# Substitutions in a minibinder against Yersinia TraK

The target was the conjugal transfer protein TraK from Yersinia: MQKRNSHLQLLLAGVCGTVLCASAQANVAPQQIPFTPDAQVNLVLSNTNPNMLVVPGDRIVAIDSNDGMLGDSKGKTGQQNGGVVLTTVQDKPFTFYLRTEAGQSLSVVATPQKSAGRTYHLMSQRPVKRPAAQKWETSQPYVSTLVDIQKAVSRGEIPPHFTEGPATQLPTFMTLPAMLQAQPETMWTGGELRVYRYRVRNTGTVGMALPERFFSAPGVRSVMISPYTSTLLPSAQATVFITMSAG

The starting design was a 66-residue minibinder: SIDESKYEDIVFLFHIDDEDDDIVLAEYYVGKNGKIKEVDEDGELVPVKKLPSNDDYLLFIIPIPQ

Predicted structure:
Amino acid sequence: MQKRNSHLQLLLAGVCGTVLCASAQANVAPQQIPFTPDAQVNLVLSNTNPNMLVVPGDRIVAIDSNDGMLGDSKGKTGQQNGGVVLTTVQDKPFTFYLRTEAGQSLSVVATPQKSAGRTYHLMSQRPVKRPAAQKWETSQPYVSTLVDIQKAVSRGEIPPHFTEGPATQLPTFMTLPAMLQAQPETMWTGGELRVYRYRVRNTGTVGMALPERFFSAPGVRSVMISPYTSTLLPSAQATVFITMSAG
Amino acid sequence: SIDESKYEDIVFLFHIDDEDDDIVLAEYYVGKNGKIKEVDEDGELVPVKKLPSNDDYLLFIIPIPQ
């Protein structure tokens, strides 16, 4: 097996597929695809380039398909970002199933096309409630639960029975001065509670306060701003955690 | 027993580098008038001038429902 020279041919095919498709069809934004439990969604997948599926705030842990429908990259489930990279060489529609760590399931009808790789954010239309997490959340006093959640996520750990996945959106209530730019990073999904981590950077030329009121809204249960300082200096960043009720 | 209805926020002082049970170093209540109380070892509220502010410590803020 010629791994490096296969990578020149695969780099030409893989890089040409990734680079050429990115250059030719560049700036195809990720599509947000709504789904409900047990629904079937239709996705166009490139059959010449890799595709990406993400379930925000969750992790895809299993993909089931007939043999030969999806390439070996489906074994890459459980990656750090919780998404999955899919390849296929099929030219006719086929069905596959995915399941997530938070217990969501989805049926997908893939329509292969010769195209740039596609990125899909699969948006659950139903609040995801993990029963074990919900039981844990109510097993102790409210404040104790919030403190324990924050200790876990601040240490890079997952709260009991929560699942961790990418965050893809900022809250609509968050209005920041123009010189402060916020980027979503991580979301943890529990029972009634969700935790969001995002980063705020001062892109201006003067220091600015970062008060907790920027992150307050109905449904917000807790806020942590790290570092908590009277002034966020130019080019400095702060990490913000918000714990909210799912509604 | 603390009457939380008099306050806007509960604030915890965190030190993340601790590996043991002592990640929470202090507990505060922030009043509607901006006055701050610290919970002492006996659970009593003691006035303090301001919340801690430095790079080594983190403030965890829990709004109290009004």
């Amino acid at each position: 097996m010629q791994k490096r020279n296969s990578h020149l041919q695969l780099l030409l095919a893989g890089v040409c597929g990734t680079v050429l498709c990115a250059s030719a069809q560049a700036n195809v934004a990720p599509q947000q695809i709504p789904f409900t439990p047990d629904a079937q969604v239709n996705l166009v997948l490139s059959n010449t380039n890799p595709n990406m599926l993400v379930v925000p705030g969750d992790r895809i842990v299993a993909i089931d398909s007939n043999d030969g429908m999806l390439g070996d990259s489906k074994g890459k489930t459980g990656q750090q970002n919780g998404g999955v990279v899919l390849t296929t060489v099929q030219d006719k529609p086929f069905t596959f199933y995915l399941r997530t760590e938070a217990g969501q399931s989805l049926s997908v009808v893939a329509t292969p096309q010769k195209s740039a790789g596609r990125t899909y954010h699969l948006m659950s239309q139903r609040p995801v409630k993990r029963p074990a997490a919900q039981k844990w959340e109510t097993s102790q006093p409210y404040v104790s639960t919030l403190v324990d959640i924050q200790k876990a996520v601040s240490r890079g750990e997952i709260p009991p029975h929560f699942t961790e996945g990418p965050a893809t959106q900022l809250p609509t209530f968050m209005t920041l001065p123009a010189m402060l730019q916020a980027q979503p990073e991580t979301m943890w999904t529990g029972g009634e509670l969700r935790v969001y981590r995002y980063r705020v950077r001062n892109t201006g030329t003067v220091g600015m306060a970062l008060p907790e009121r920027f992150f307050s809204a109905p449904g917000v249960r807790s806020v942590m701003i790290s570092p908590y300082t009277s002034t966020l200096l130019p080019s400095a960043q702060a990490t913000v955690f918000i714990t909210m009720s799912a509604g | 027993s603390i009457d939380e209805s008099k306050y806007e926020d509960i604030v915890f002082l965190f030190h993340i580098d601790d590996e043991d049970d002592d990640i929470v170093l202090a507990e505060y209540y922030v009043g509607k008038n901006g006055k701050i109380k610290e919970v002492d070892e006996d659970g009593e509220l003691v006035p303090v001038k301001k919340l801690p502010s430095n790079d080594d410590y983190l403030l965890f803020i829990i709004p109290i429902p009004q």

The site on TraK combined a helix (Y142 to R155), a neighbouring strand (R221 to S226) and the loop after it (P227 to T231), with the acidic E212 nearby. The binder's fifth strand paired with the target strand through a backbone hydrogen bond between its I61 and target V223, while binder F12 and F14 lay against the helix. Throughout, residues numbered above 66 belong to the target.

All structures and effects on binding described here were computed, and none was measured.

## D20N

Binder D20, in a loop, made a backbone hydrogen bond to target R155. Replacing it with asparagine was predicted to destabilize the complex severely, and the binder could not be placed reliably. The negative charge may have helped this arrangement by lying near the arginine.

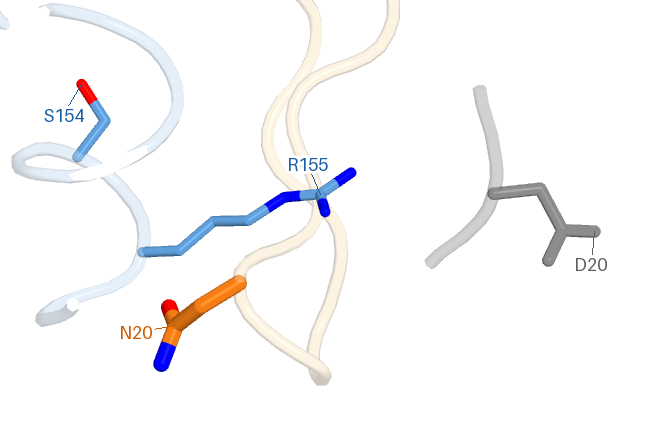
D20N laid onto the earlier pose near target S154 and R155, with the old side chain gray, the new one orange and target residues blue. Each close-up shows one of several predicted models, with close polar atoms joined by dashes; the description keeps to bonds found in a majority of the models.

## L59V

On the fifth strand, L59 rested against target Y228. With valine there, predicted affinity fell. V59 still reached Y228, but the binder shifted and its L58 lost contact with S226. The shorter side chain may have kept its contact at a neighbour's expense.

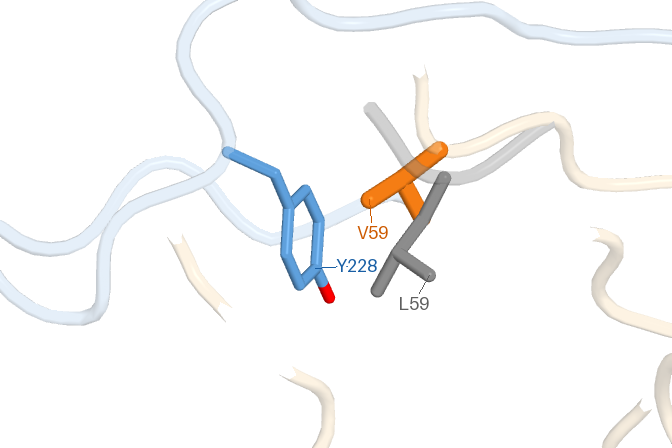
L59V beside target Y228.

## I16T

The binder's loop residue I16 lay against S154 on the target helix. A threonine in its place was expected to hurt. T16 found no lasting partner, and as the binder moved, its F14 left K151. A smaller, more polar side chain probably supplied too little packing surface.

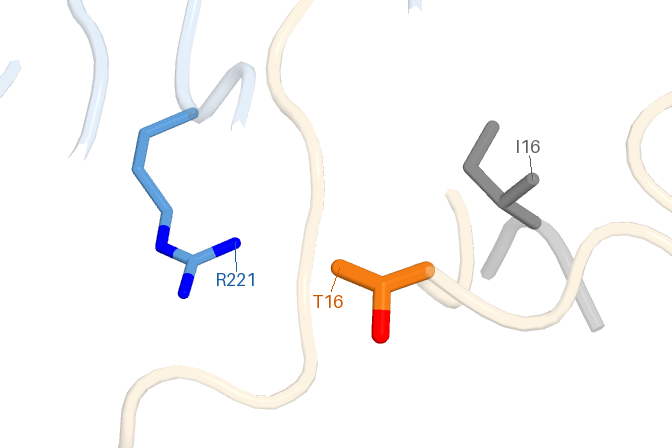
I16T near target R221, with the old binder laid onto the new pose.

## I16V

Valine kept the same position nonpolar while shortening the side chain that met S154. The modelled interface deteriorated relative to the starting design. V16 only grazed V220 in a shifted pose, while binder F12 lost V147 and F14 lost M224. Taken with threonine, this suggested that size mattered here, beyond any effect of polarity.

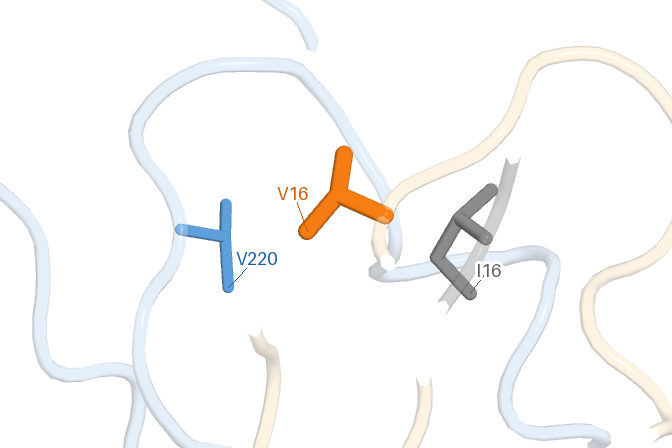
I16V near target V220, with the old binder laid onto the new pose.

## V24W

V24, a loop residue in light contact with target V147 and K151, became tryptophan. This design was expected to be a much weaker binder. No dependable pose emerged, perhaps because the large indole ring had no room beside the helix.

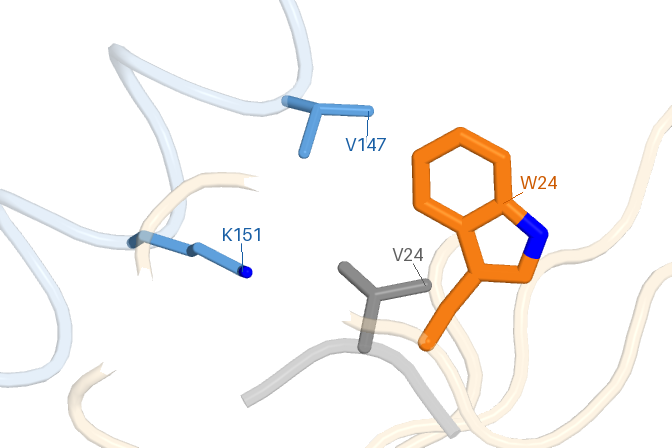
V24W with target V147 and K151.

## F60D

Binder F60 bridged the target's helix and strand, touching L146, V147, Q150, S222 and M224. On substitution with aspartate, predicted affinity fell sharply and the binder's placement became uncertain. A short carboxylate was probably unable to fill this largely nonpolar space, and would be costly to strip of water.

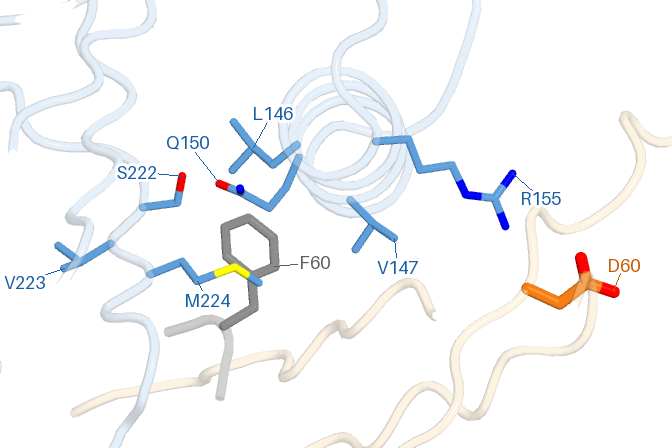
F60D laid onto the earlier pose among target residues including L146, V147, Q150, S222 and M224.

## D55N

D55, in the loop before the fifth strand, only brushed target P227. Its neutral counterpart, asparagine, was predicted to destabilize the complex. The model gave no reliable pose, and so slight an original contact did not explain the loss.

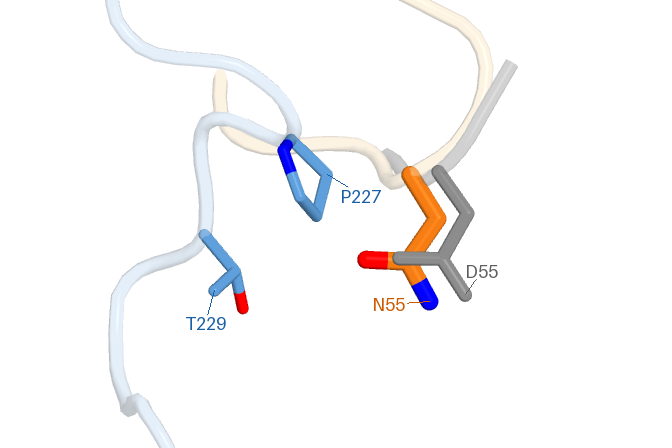
D55N near target P227 and T229.

## L51M

Loop residue L51 had no consistent contact with TraK. Methionine left predicted affinity about the same. M51 met target V143, but in a different binding pose that brought no net advantage, so the starting design remained the best so far.

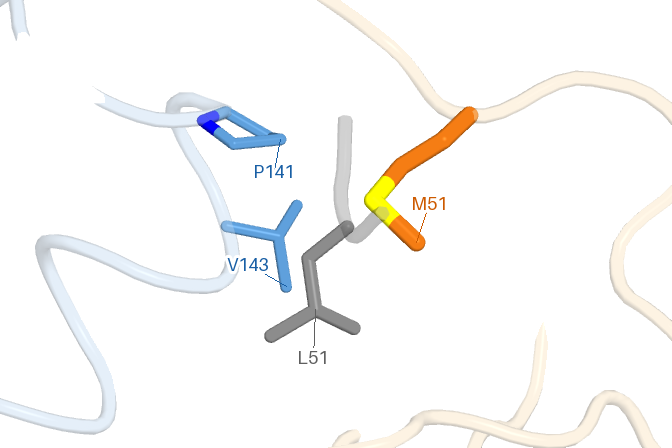
L51M near target P141 and V143, with the old binder laid onto the new pose.

## P63K

P63, on the fifth strand, made only glancing contact with target V220, R221 and S222. Lysine here was predicted to stabilize the complex greatly, and this became the best design so far, with K63 carried forward.

K63 lay against R221 and paired with its backbone. It also made a backbone hydrogen bond to Y142 and a hydrogen bond to S216. Proline has no amide hydrogen to donate, so its removal probably let the strand pairing extend, although the lysine side chain may also have contributed. The binder shifted as well: its I16 met P227, its L51 and S53 met Y228, and its F12 left V143 and V147. Binder D9 moved away from the like charge of E212.

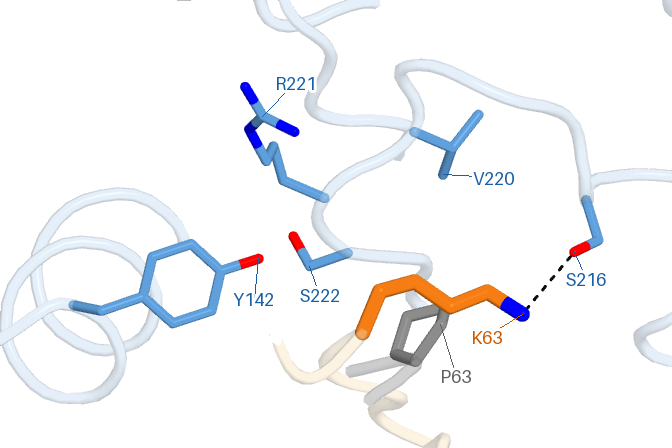
P63K with target Y142, S216, V220, R221 and S222.

## I64P

In the K63 design, the adjacent I64 lightly touched target Y142. With proline there, the modelled interface deteriorated badly. P64 still skimmed Y142, but binder I16, L51 and S53 lost their contacts with P227 and Y228, while F12 returned to the helix. Proline's rigid backbone may have undone the arrangement that came with K63.

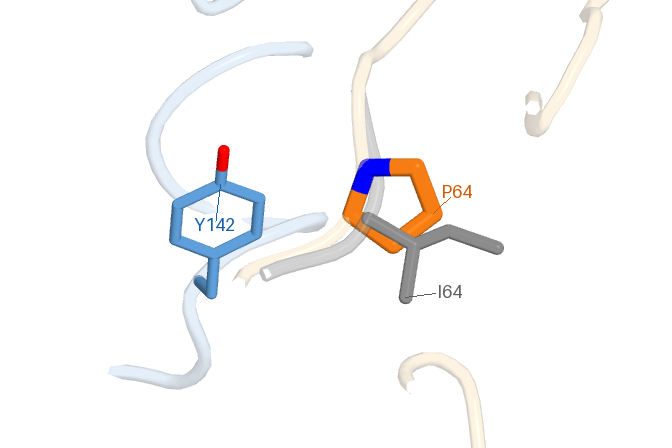
I64P beside target Y142.

## P65V

Near the binder's C terminus, P65 sat against target Y142. Changing it to valine was expected to hurt greatly, and no trustworthy pose remained. Proline rings often stack well on aromatic side chains, and valine may have sacrificed both that fit and the stiffness of the tail.

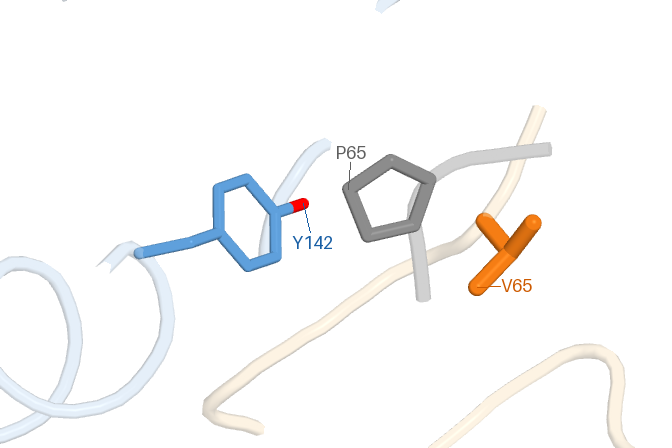
P65V laid onto the earlier pose beside target Y142.

## S53H

Binder S53 lay along Y228, T229 and S230 of the target loop. The histidine design was expected to bind about as well as the best so far and was not kept. H53 retained those contacts and added a hydrogen bond to Y228 as the pose shifted. That bond may merely have replaced one to water.

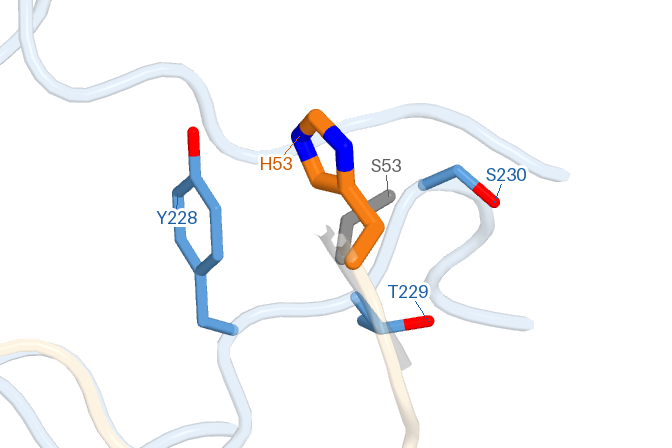
S53H against target Y228, T229 and S230.

## L58F

L58 on the fifth strand covered target M224 and S226. Predicted affinity fell when it became phenylalanine. F58 kept both partners and binder K63 gained a salt bridge to E212, but the binder moved and its L51 lost Y228. The ring may have been too bulky for the existing fit.

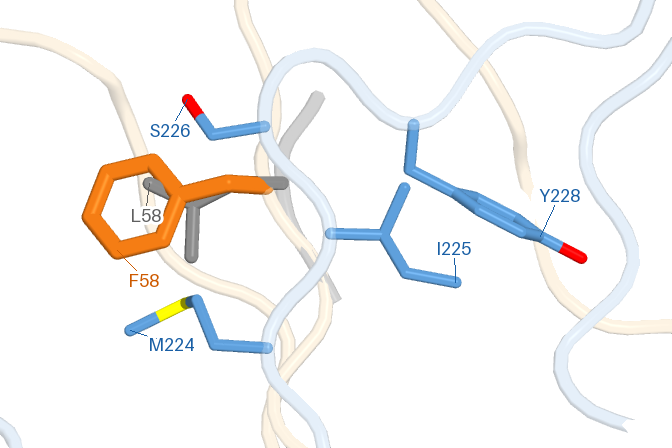
L58F with target M224, I225, S226 and Y228.

## I62Y

Binder I62 nestled against Y142, V143 and L146 of the target helix. Tyrosine was predicted to destabilize the complex strongly. The binder adopted a different pose, with Y62 just reaching E212. The hydrophobic patch probably could not accommodate a long aromatic side chain with a polar tip.

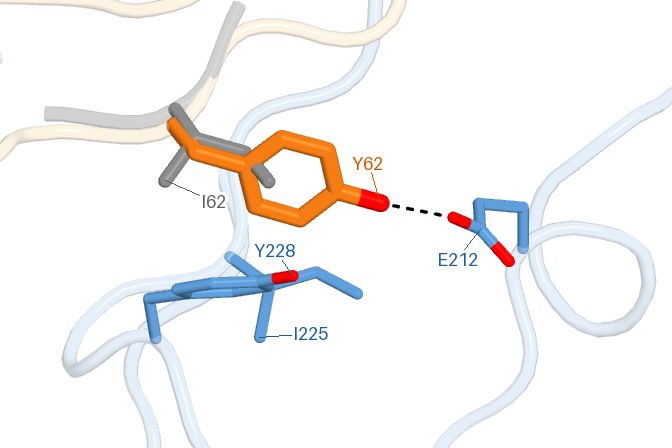
I62Y near target E212, I225 and Y228, with the old binder laid onto the new pose.

## D20N alongside K63

In the K63 design, binder D20 had no persistent target contact. Asparagine this time left the modelled interface about as good as before, and was not retained. The pose shifted, and N20 likewise found no partner. The cost of this substitution seemed to depend on whether position 20 was engaging R155, as it had in the starting design.

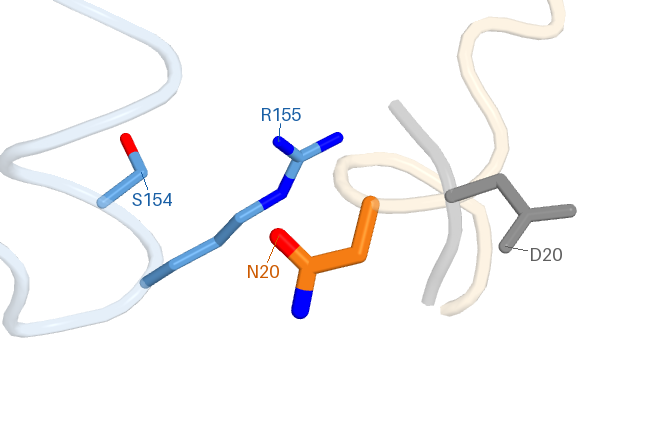
D20N near target S154 and R155.

## L59F

Binder L59 now paired with the backbone of target I225 as well as touching Y228. With phenylalanine, the design was expected to be a far weaker binder. F59 kept both interactions and reached E212, but the binder shifted, pulling its I16, L51 and S53 off P227 and Y228. Since valine had also been unfavourable, leucine's size and shape appeared to seat the binder better than either.

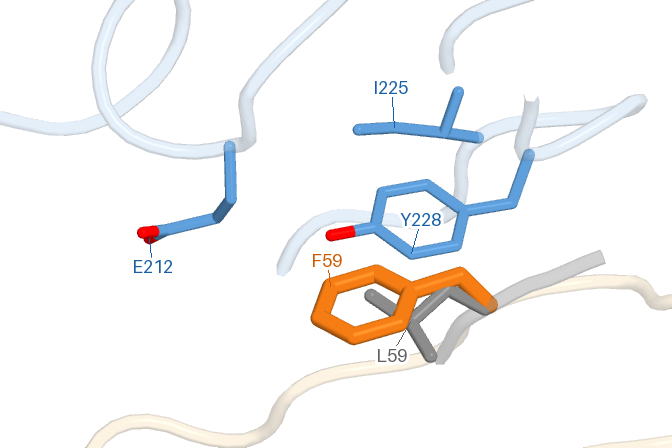
L59F with target E212, I225 and Y228.

## D21L

D21, in an acidic binder loop, had no stable contact with the target. When it became leucine, predicted affinity rose, and L21 joined K63 in the best design so far.

L21 settled against Q150, K151 and M224 and made a backbone hydrogen bond to K151. Leucine probably buried nonpolar surface on the methionine and on the carbon chains of the glutamine and lysine. This apparently outweighed the loss of packing between binder L51 and Y228 and between binder S53 and S230.

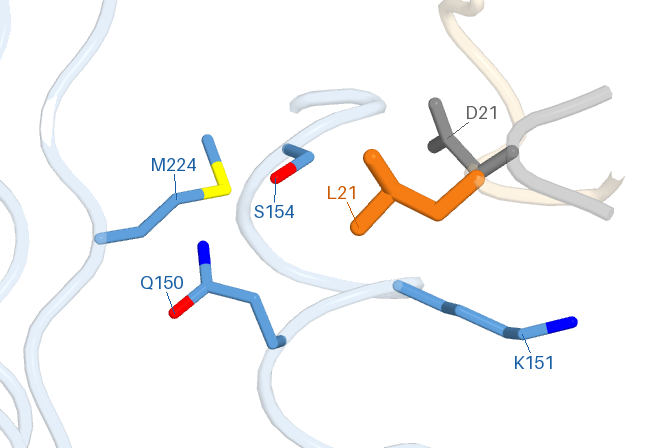
D21L with target Q150, K151, S154 and M224.

## L51I

With L21 in place, binder L51 only grazed target Y228. Its isomer isoleucine was expected neither to help nor to hurt, and was not adopted. I51 made the same faint contact, while binder L21 lost its hydrogen bond to K151. As with methionine, the position seemed tolerant of a similar nonpolar side chain.

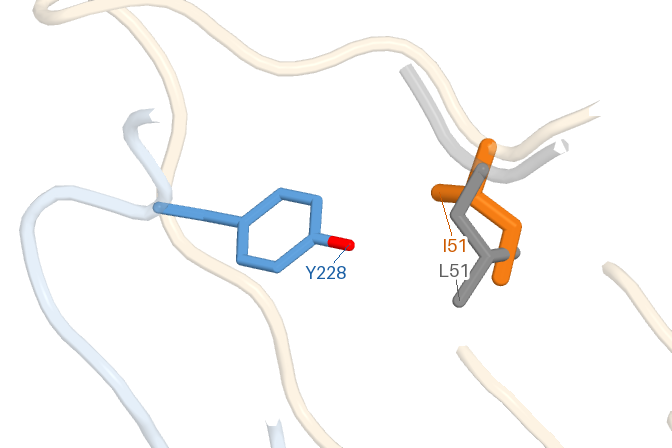
L51I beside target Y228.

## P63K and D21L together

The best design overall carried P63K and D21L and was expected to be a much stronger binder than the start: SIDESKYEDIVFLFHIDDEDLDIVLAEYYVGKNGKIKEVDEDGELVPVKKLPSNDDYLLFIIKIPQ

Its interface was modelled with confidence.

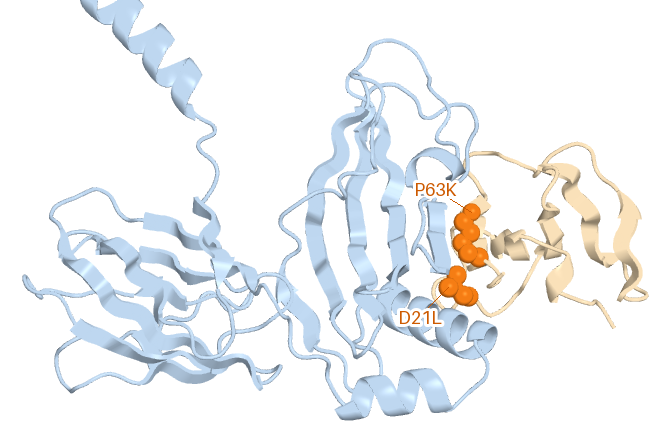
The final complex, with the target pale blue, the binder pale orange and the side chains introduced by D21L and P63K as orange spheres.

## What TraK wants from a binder

The predictions favoured a binder strand paired along the target strand, with backbone hydrogen bonds from binder Y57, L59, I61 and K63 to target Y228, I225, V223 and R221, respectively. Position 63 did better with lysine, which offered a free backbone amide and, in the final model, a salt bridge to E212.

Closely fitted nonpolar side chains supported that pairing: leucines at 58 and 59, phenylalanine at 60 between helix and strand, isoleucine at 62 against the helix, and proline at 65 on Y142. In the binder's loops, the models preferred leucine to aspartate at 21, beside Q150, K151 and M224, and isoleucine to smaller residues at 16. Polar contacts flanked this core, including a salt bridge from binder D22 to K151 and a hydrogen bond from binder D55 to T229. Positions 51 and 53 tolerated the changes tried.

The predictions disfavoured aromatic bulk at 24, 58, 59 and 62, shorter side chains at 16 and 59, aspartate at 60, asparagine at 55, proline at 63 or 64, and valine at 65. Neutralizing D20 was costly in the pose where it engaged R155. An added contact was not enough by itself, since several designs gained one while losing their hold on the target loop around P227 and Y228.